# Shaping a minibinder against MraZ

The target is the bacterial transcriptional regulator MraZ: MLIGQYRHSLDGKNRLFIPARLRQNVRKFIITSGLEGCLFVYTPENWRKITERLKTLPLTKADARKFLRTFLSGANECPVDDQGRILIPKTLCSYANIRKEVIVVGVLDRVEIWSKSNWERYQKEAEKQFVEVAEKLVDLGI

The starting minibinder is: SDEDFLELYRLAKAALAEKGKEGSPSVRRFIKAAERIMEKYKGTDEEEEVKAIAATLFMEIVN

Computed backbone of the complex, before any changes:
């Protein structure tokens, strides 16, 4: 289970250090477009598992089909160098609004890479929605 | 602190396995633990990280 939040910067060659706790002893990652303007990062094993599951889903919703098309077609294999860095493709940097500062987050079975600005915007909305649901539960006496 | 983060992640994983309805017992357990842990870290250097992780996991559960 992948946990933690880490602040890093891309170097001058668009390389990003992957924290050791998130590196998972792999020589490459699969990186693609994520939700909310972030990047999703998978090990080869987890990528295989997610794509096998996706093959079995009935794709009756247009939004789901569009997401899956972008998700699968945008995937890039990114080798980990001897210093624990990956080169992030420029198309994925553009998608995620990544210039220099990033937040690297473990989210259960994947890693996510966020621009600082997209992360801060997402976090404000996520915290607001959490509070709203928590307040409803208090009001119901639960 | 690592135990508190692990608790949140375990509860989030359980809530996802139960299909994460807002009113379900597993989601309520997650919310209750998240509120307790956020209060524990209030005023500390970790406060913003704890809030961010709790909110991120919540959004994963309900979306």
């Amino acid at each position: 289970m992948l946990i933690g939040q880490y602040r890093h910067s891309l170097d001058g060659k668009n390389r990003l250090f992957i924290p050791a706790r998130l590196r998972q002893n792999v020589r490459k990652f699969i990186i693609t477009s994520g939700l909310e303007g972030c990047l999703f990062v998978y090990t080869p094993e987890n990528w295989r598992k997610i794509t096998e599951r996706l093959k079995t889903l009935p794709l009756t919703k247009a939004d789901a089909r569009k997401f899956l098309r972008t998700f699968l077609s945008g995937a890039n294999e990114c080798p980990v160098d001897d210093q624990g860095r990956i080169l992030i493709p420029k198309t994925l940097c553009s998608y995620a609004n990544i210039r220099k500062e990033v937040i690297v987050v473990g989210v259960l079975d994947r890693v996510e890479i966020w621009s600082k600005s997209n992360w801060e915007r997402y976090q404000k909305e996520a915290e607001k929605q959490f509070v709203e649901v928590a307040e409803k539960l208090v009001d119901l006496g639960i | 602190s690592d135990e508190d983060f692990l608790e949140l992640y375990r509860l989030a994983k359980a809530a996802l396995a139960e299909k994460g309805k807002e009113g379900s017992p597993s989601v309520r357990r997650f919310i209750k633990a998240a509120e307790r842990i956020m209060e524990k870290y209030k005023g500390t250097d970790e406060e913003e990280e704890v809030k961010a992780i709790a909110a991120t996991l919540f959004m994963e559960i309900v979306n």

All structures here, and all verdicts on whether a change helps, harms or preserves binding, are computed rather than measured.

## The binder's third helix and the target's Phe130

Round 1 changes the binder's Ala55 to Leu. The alanine sits in the third helix, resting against Ala126 and Glu127 on a helix of the target. The calculation strongly favors the change, and this variant becomes the incumbent, the best design so far and the basis for the next change. Leu55 keeps both contacts and also reaches the target's Phe130. The longer hydrophobic side chain probably fills space beside the ring that a methyl group leaves empty.

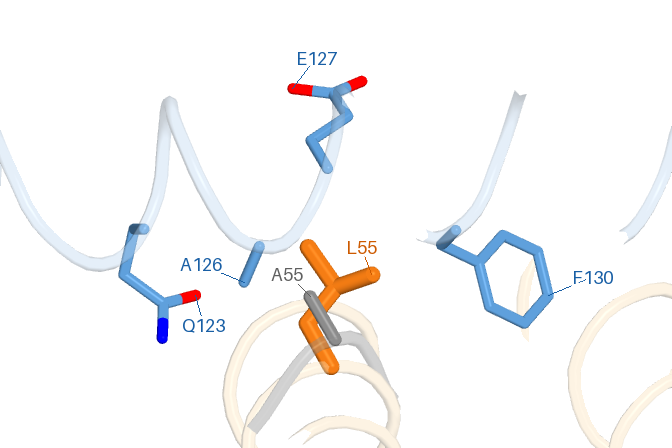
Ala55 to Leu, with the old side chain in gray, the new one in orange, and the target's Gln123, Ala126, Glu127 and Phe130 in blue. Dashes in these pictures mark polar contacts in a single prediction; the text goes by what most predictions agree on, which may be fewer bonds.

Round 2 moves one helical turn along the binder and changes Phe58 to Ile. The phenylalanine lies across the target's Gln129, Phe130 and Val133. This is predicted to impair binding, so Phe58 stays. Isoleucine still meets Phe130 and Val133 but loses Gln129, which suggests that a short, branched side chain cannot span the patch as the ring does.

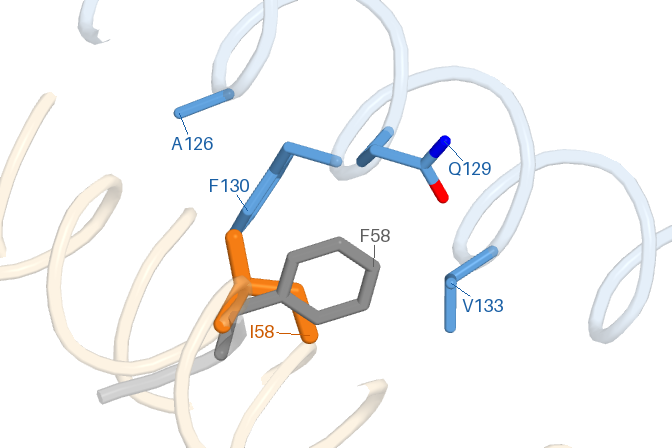
Phe58 to Ile, beside the target's Gln129, Phe130 and Val133.

Round 3 combines Phe5 to Asn with Phe58 to Leu. Phe5, in the binder's first helix, touches the target's Ile3, while Phe58 covers the patch just described. The pair is strongly disfavored by the calculation and is dropped. Asn5 only grazes Ile3, and Leu58 holds the target's Gln129 and Phe130 but lets go of Val133. Hydrophobic contact thins at both sites, so either change, or both, could be responsible.

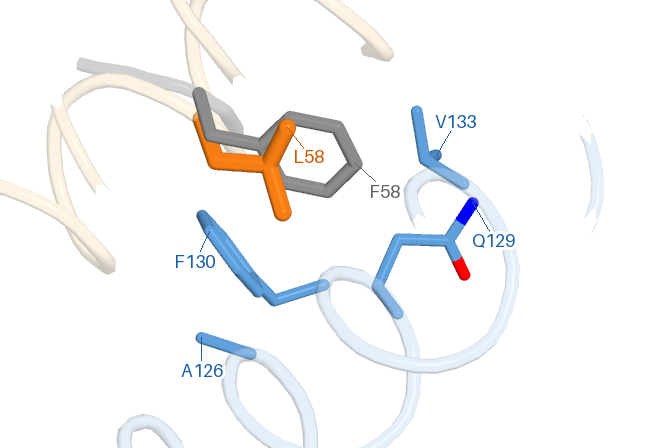
Phe58 to Leu, with the target's Gln129, Phe130 and Val133.

Round 4 changes Phe58 to Trp, placing a larger ring where phenylalanine meets the target's Gln129, Phe130 and Val133. The calculation disfavors it, and the incumbent stands. Like isoleucine, tryptophan keeps Phe130 and Val133 but loses Gln129. Shape seems to matter more than size here, since none of these replacements reproduces phenylalanine's whole footprint.

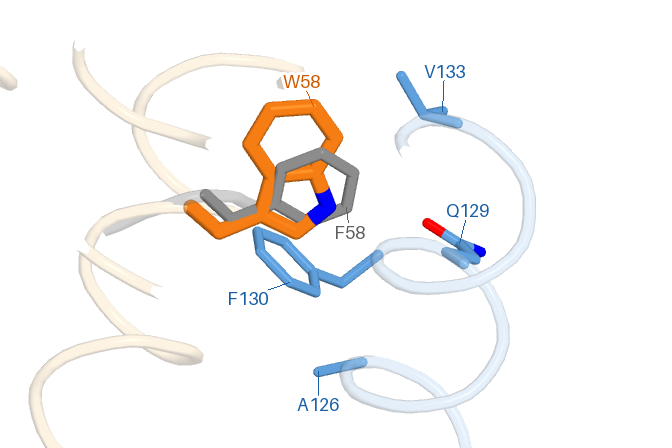
Phe58 to Trp, against the target's Gln129, Phe130 and Val133.

## The third helix near the target's Leu108 and Gln5

Round 5 changes the binder's Leu57 to Gln, at a position that leans on Leu108 in a target loop. Predicted binding is essentially unchanged, and the incumbent keeps its leucine. Glutamine also rests on Leu108, so this contact apparently does not require a fully hydrophobic partner.

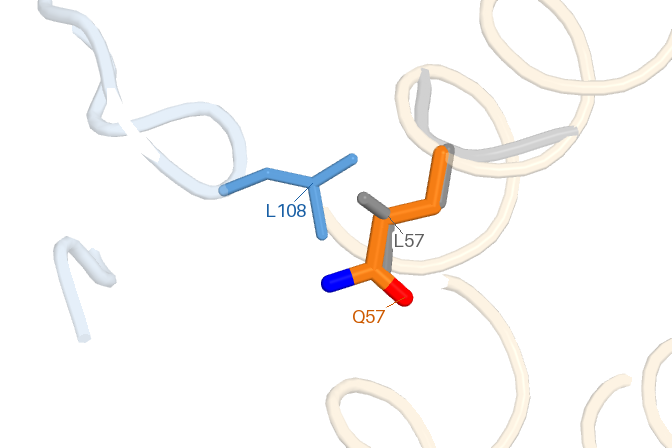
Leu57 to Gln, next to the target's Leu108.

Round 6 changes Ala52 to Gly, removing a third-helix methyl group that touches the target's Trp119. This is predicted to improve binding, and Gly52 joins Leu55 in the incumbent. The glycine only brushes the target's Gln5, Trp119 and Gln123, but the binder's neighboring Ile53 now settles against Gln5. Meanwhile the binder's Glu48 loses a salt bridge to the target's Arg7, and its Glu49 loses a hydrogen bond to the Gln5 backbone. Glycine usually destabilizes a helix, but here it may let the helix sit more snugly against the target's strand.

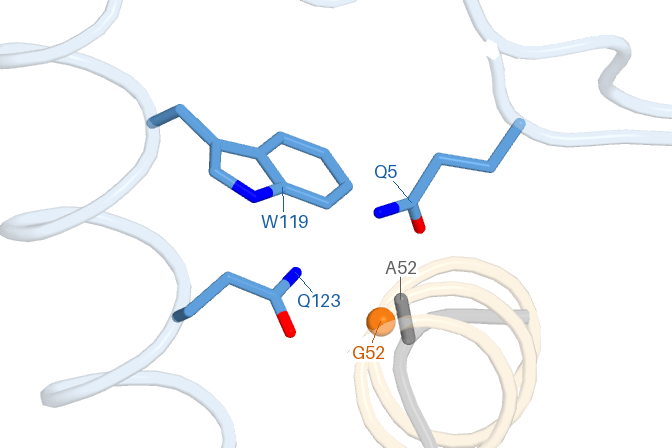
Ala52 to Gly, among the target's Gln5, Trp119 and Gln123.

## The second helix and its neighbors

Round 7 changes Glu35 to Ala in the binder's second helix, where the glutamate lies against the target's Phe130. The calculation rates the two designs about equally, so the change is not kept. Alanine still touches Phe130, suggesting that the acidic group contributes little.

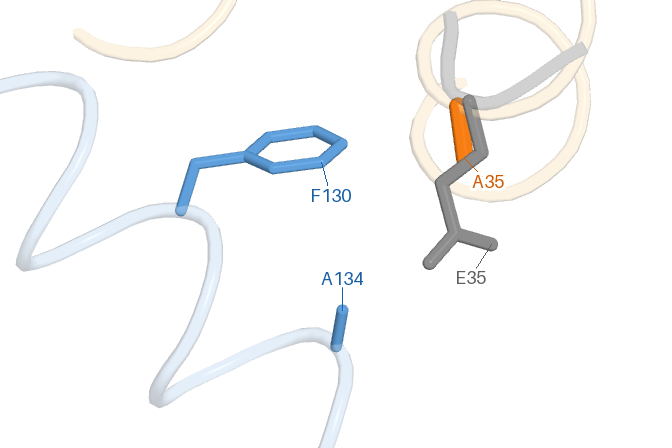
Glu35 to Ala, near the target's Phe130 and Ala134.

Round 8 pairs Glu35 to Met with Met59 to Ile. Glu35 contacts the target's Phe130, and Met59, in the third helix, stretches over the target's Tyr122, Ala126 and Gln129. Predicted binding holds level, and the incumbent remains. Met35 adds a contact with the target's Ala134, while Ile59 gives up Gln129. A small gain may cancel a small loss, or neither may matter much.

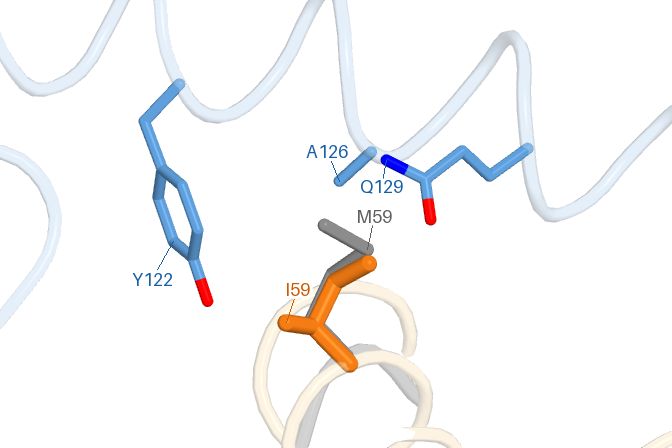
Met59 to Ile, with the target's Tyr122, Ala126 and Gln129.

Round 9 changes Ala34 to Tyr, at another second-helix position in contact with the target's Phe130. This is predicted to impair binding severely, and alanine is retained. The tyrosine touches Phe130 but finds no new partner, and the binder's Met38 loses its own contact with that ring. Crowding is a likely explanation: a bulky side chain here may disturb the close fit around Phe130.

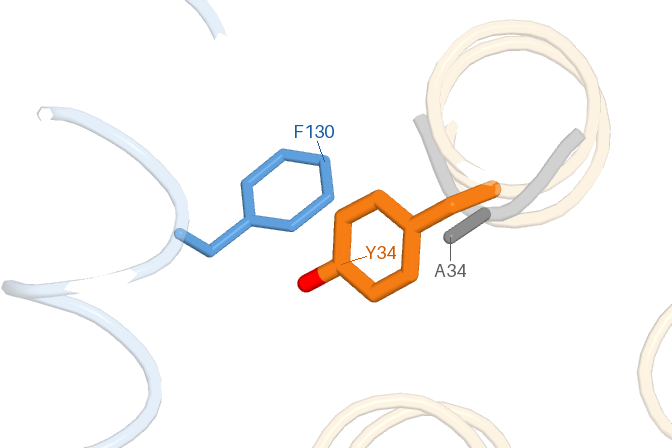
Ala34 to Tyr, beside the target's Phe130.

## The target's N-terminus and the surface around its Val133

Round 10 makes two changes, Tyr9 to Met and Thr56 to Gly. Tyr9, in the binder's first helix, nestles against the target's Met1, Ile3 and Gly106 and hydrogen bonds to the backbone of Gly4 and Gly106. Thr56, in the third helix, touches the target's Val107 and hydrogen bonds to its Gln123. The calculation strongly disfavors the pair, and neither is kept. Met9 retains Met1 and Ile3 but makes no hydrogen bonds, and Gly56 has no lasting contact with the target. Losing these polar anchors probably explains much of the cost, though the round cannot divide it between the two positions.

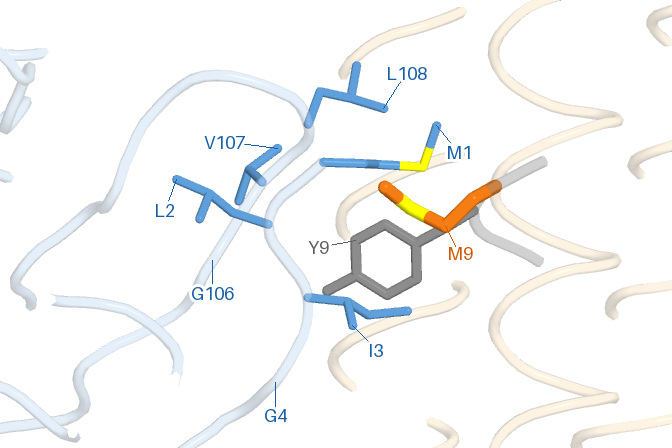
Tyr9 to Met, with target residues including Met1, Ile3, Gly4 and Gly106.

Round 11 combines Phe5 to Ile in the first helix with Val27 to Phe in the second. In the current incumbent, neither old residue touches the target consistently. The pair is favored by the calculation, and both changes enter the incumbent. Ile5 just skims the target's Ile3, whereas Phe27 rests on its Val133, a contact that the binder's Glu22 gives up. Elsewhere, the binder's Ile53 gains a backbone hydrogen bond with the target's Gln5. An aromatic ring plausibly suits Val133 better than a glutamate does, but neither change is tested alone, so the credit belongs to the pair.

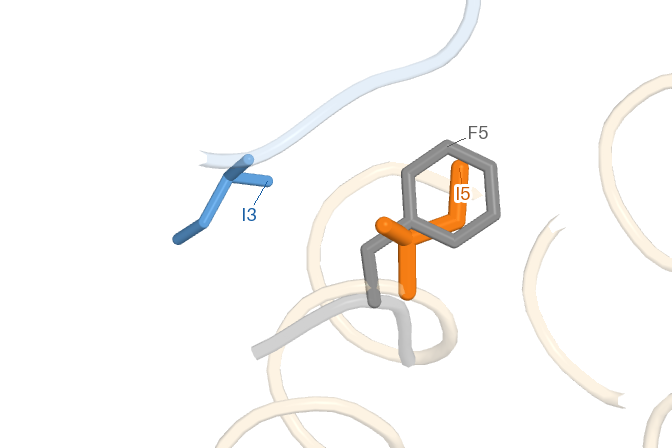
Phe5 to Ile, near the target's Ile3.

Round 12 changes Phe58 to Lys and Glu60 to Trp, both in the third helix. Phe58 covers the target's Gln129, Phe130 and Val133. Glu60 touches the target's Val107 and forms a salt bridge with its Arg110, while lying close to its like-charged Glu112. Binding is predicted to be greatly impaired, and the incumbent is unchanged. The variant cannot be placed reliably on the target, so there are no new contacts to interpret. Chemically, it puts a charge on a largely hydrophobic patch and trades a salt bridge for a bulky ring, either of which could be costly.

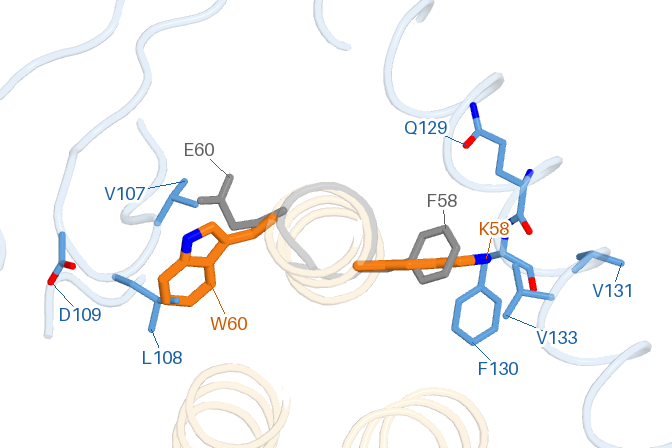
Phe58 to Lys and Glu60 to Trp, overlaid on the earlier design's pose, with target residues including Val107, Gln129, Phe130 and Val133.

## Charged positions and the target's Arg7

Round 13 pairs Glu3 to Ala with Glu48 to Asp. The binder's Glu3, in the first helix, has no stable target contact. Its Glu48, in the third, once again forms a salt bridge with the target's Arg7 in this incumbent. The calculation is indifferent to the pair, which is set aside. Ala3 stays clear of the target, and the shorter Asp48 hardly reaches the target's Gln5 and Arg7. The salt bridge therefore looks dispensable.

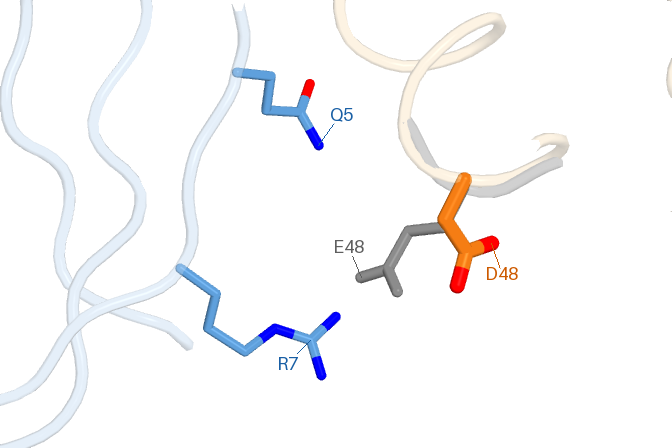
Glu48 to Asp, with the target's Gln5 and Arg7.

Round 14 changes Glu48 to Phe, replacing the salt-bridge partner of the target's Arg7 with an aromatic ring. Predicted binding stays about the same, and so Glu48 remains. Phe48 lies against the target's Arg7, Ile103 and Trp119 and makes a backbone hydrogen bond with its Gln5. The new packing may only make up for what the glutamate offers, a reminder that added contacts need not improve a prediction.

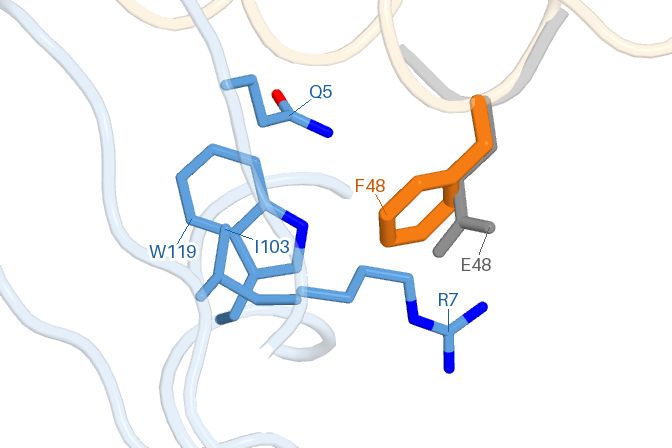
Glu48 to Phe, among the target's Gln5, Arg7, Ile103 and Trp119.

Round 15 combines Lys13 to Glu with Glu49 to Asp. Lys13, in the first helix, rests on the target's Met1, and Glu49, in the third, makes only glancing contact with the target's Gln5. The calculation shows no clear preference, and neither change is carried forward. Asp49 gains a hydrogen bond to Gln5 and a salt bridge with the target's Arg7, while Glu13 scarcely meets the target's Met1 and Leu108. The effects may offset each other, or the new polar bonds may be worth little in competition with water.

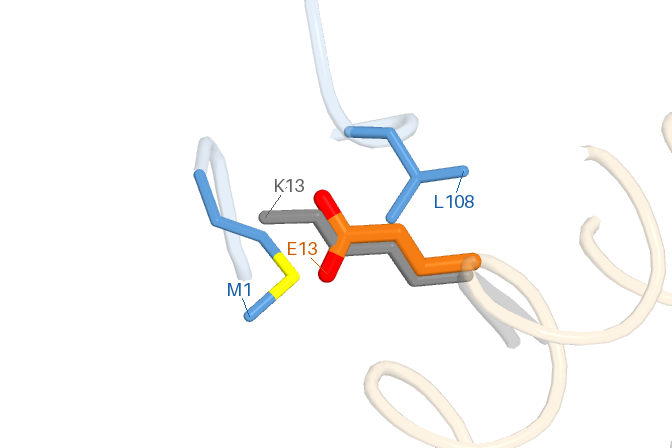
Lys13 to Glu, near the target's Met1 and Leu108.

Round 16 changes the binder's Ala34 to Gly and Glu48 to Asp. The alanine touches the target's Phe130, and the glutamate pairs with the target's Arg7. The result is neutral for predicted binding, leaving the incumbent in place. Gly34 has only faint contact with Phe130, and Asp48 again sits at the limit of reach of the target's Gln5 and Arg7. Set beside round 9, this suggests that position 34 tolerates shrinking far better than it tolerates a large ring.

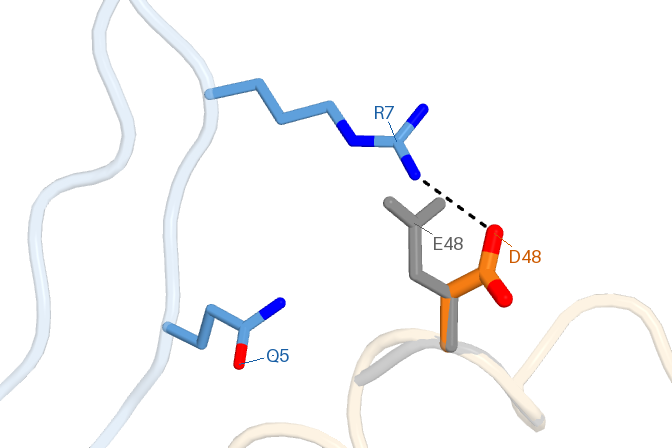
Glu48 to Asp, shown beside the target's Gln5 and Arg7.

## What MraZ wants from a binder

The best design overall is the incumbent from round 11, which the calculation strongly favors over the start. It carries Phe5 to Ile, Val27 to Phe, Ala52 to Gly and Ala55 to Leu, and its sequence is: SDEDILELYRLAKAALAEKGKEGSPSFRRFIKAAERIMEKYKGTDEEEEVKGIALTLFMEIVN

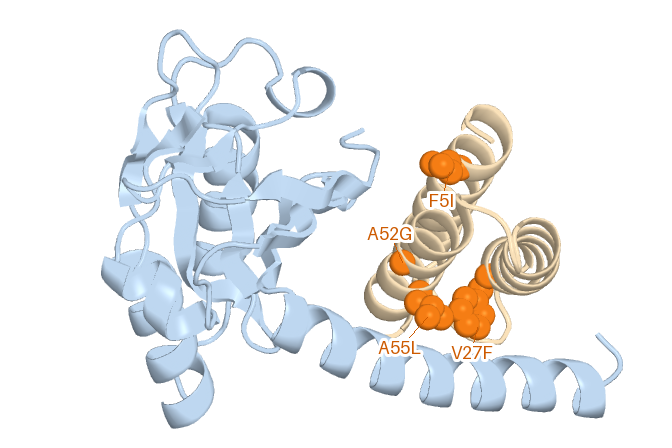
The whole final complex, with the target in pale blue, the binder in pale orange, and side chains that differ from the start as orange spheres.

The predictions favor a closely fitted hydrophobic surface against the target helix bearing Ala126, Phe130, Val133 and Leu137. On the binder, that means leucine rather than alanine at 55, phenylalanine at 58 and a small residue at 34, with Ile31, Met38 and Met59 completing the modelled patch. Phenylalanine at 27 extends this surface and is favored together with isoleucine at 5.

Toward the target's N-terminus and strands, the predictions favor glycine at binder position 52 and keeping the hydrogen-bonding Tyr9 and Thr56, which are tested only as a pair. The binder's Glu60 supplies a modelled salt bridge to the target's Arg110, though its separate value is unknown. Binder positions 3, 13, 35, 48, 49 and 57 accept the replacements tried with little predicted effect.

The predictions argue against a bulky ring at binder position 34, against trading Phe58 for a side chain of different shape or charge, and against stripping the hydrogen bonds from positions 9 and 56 together.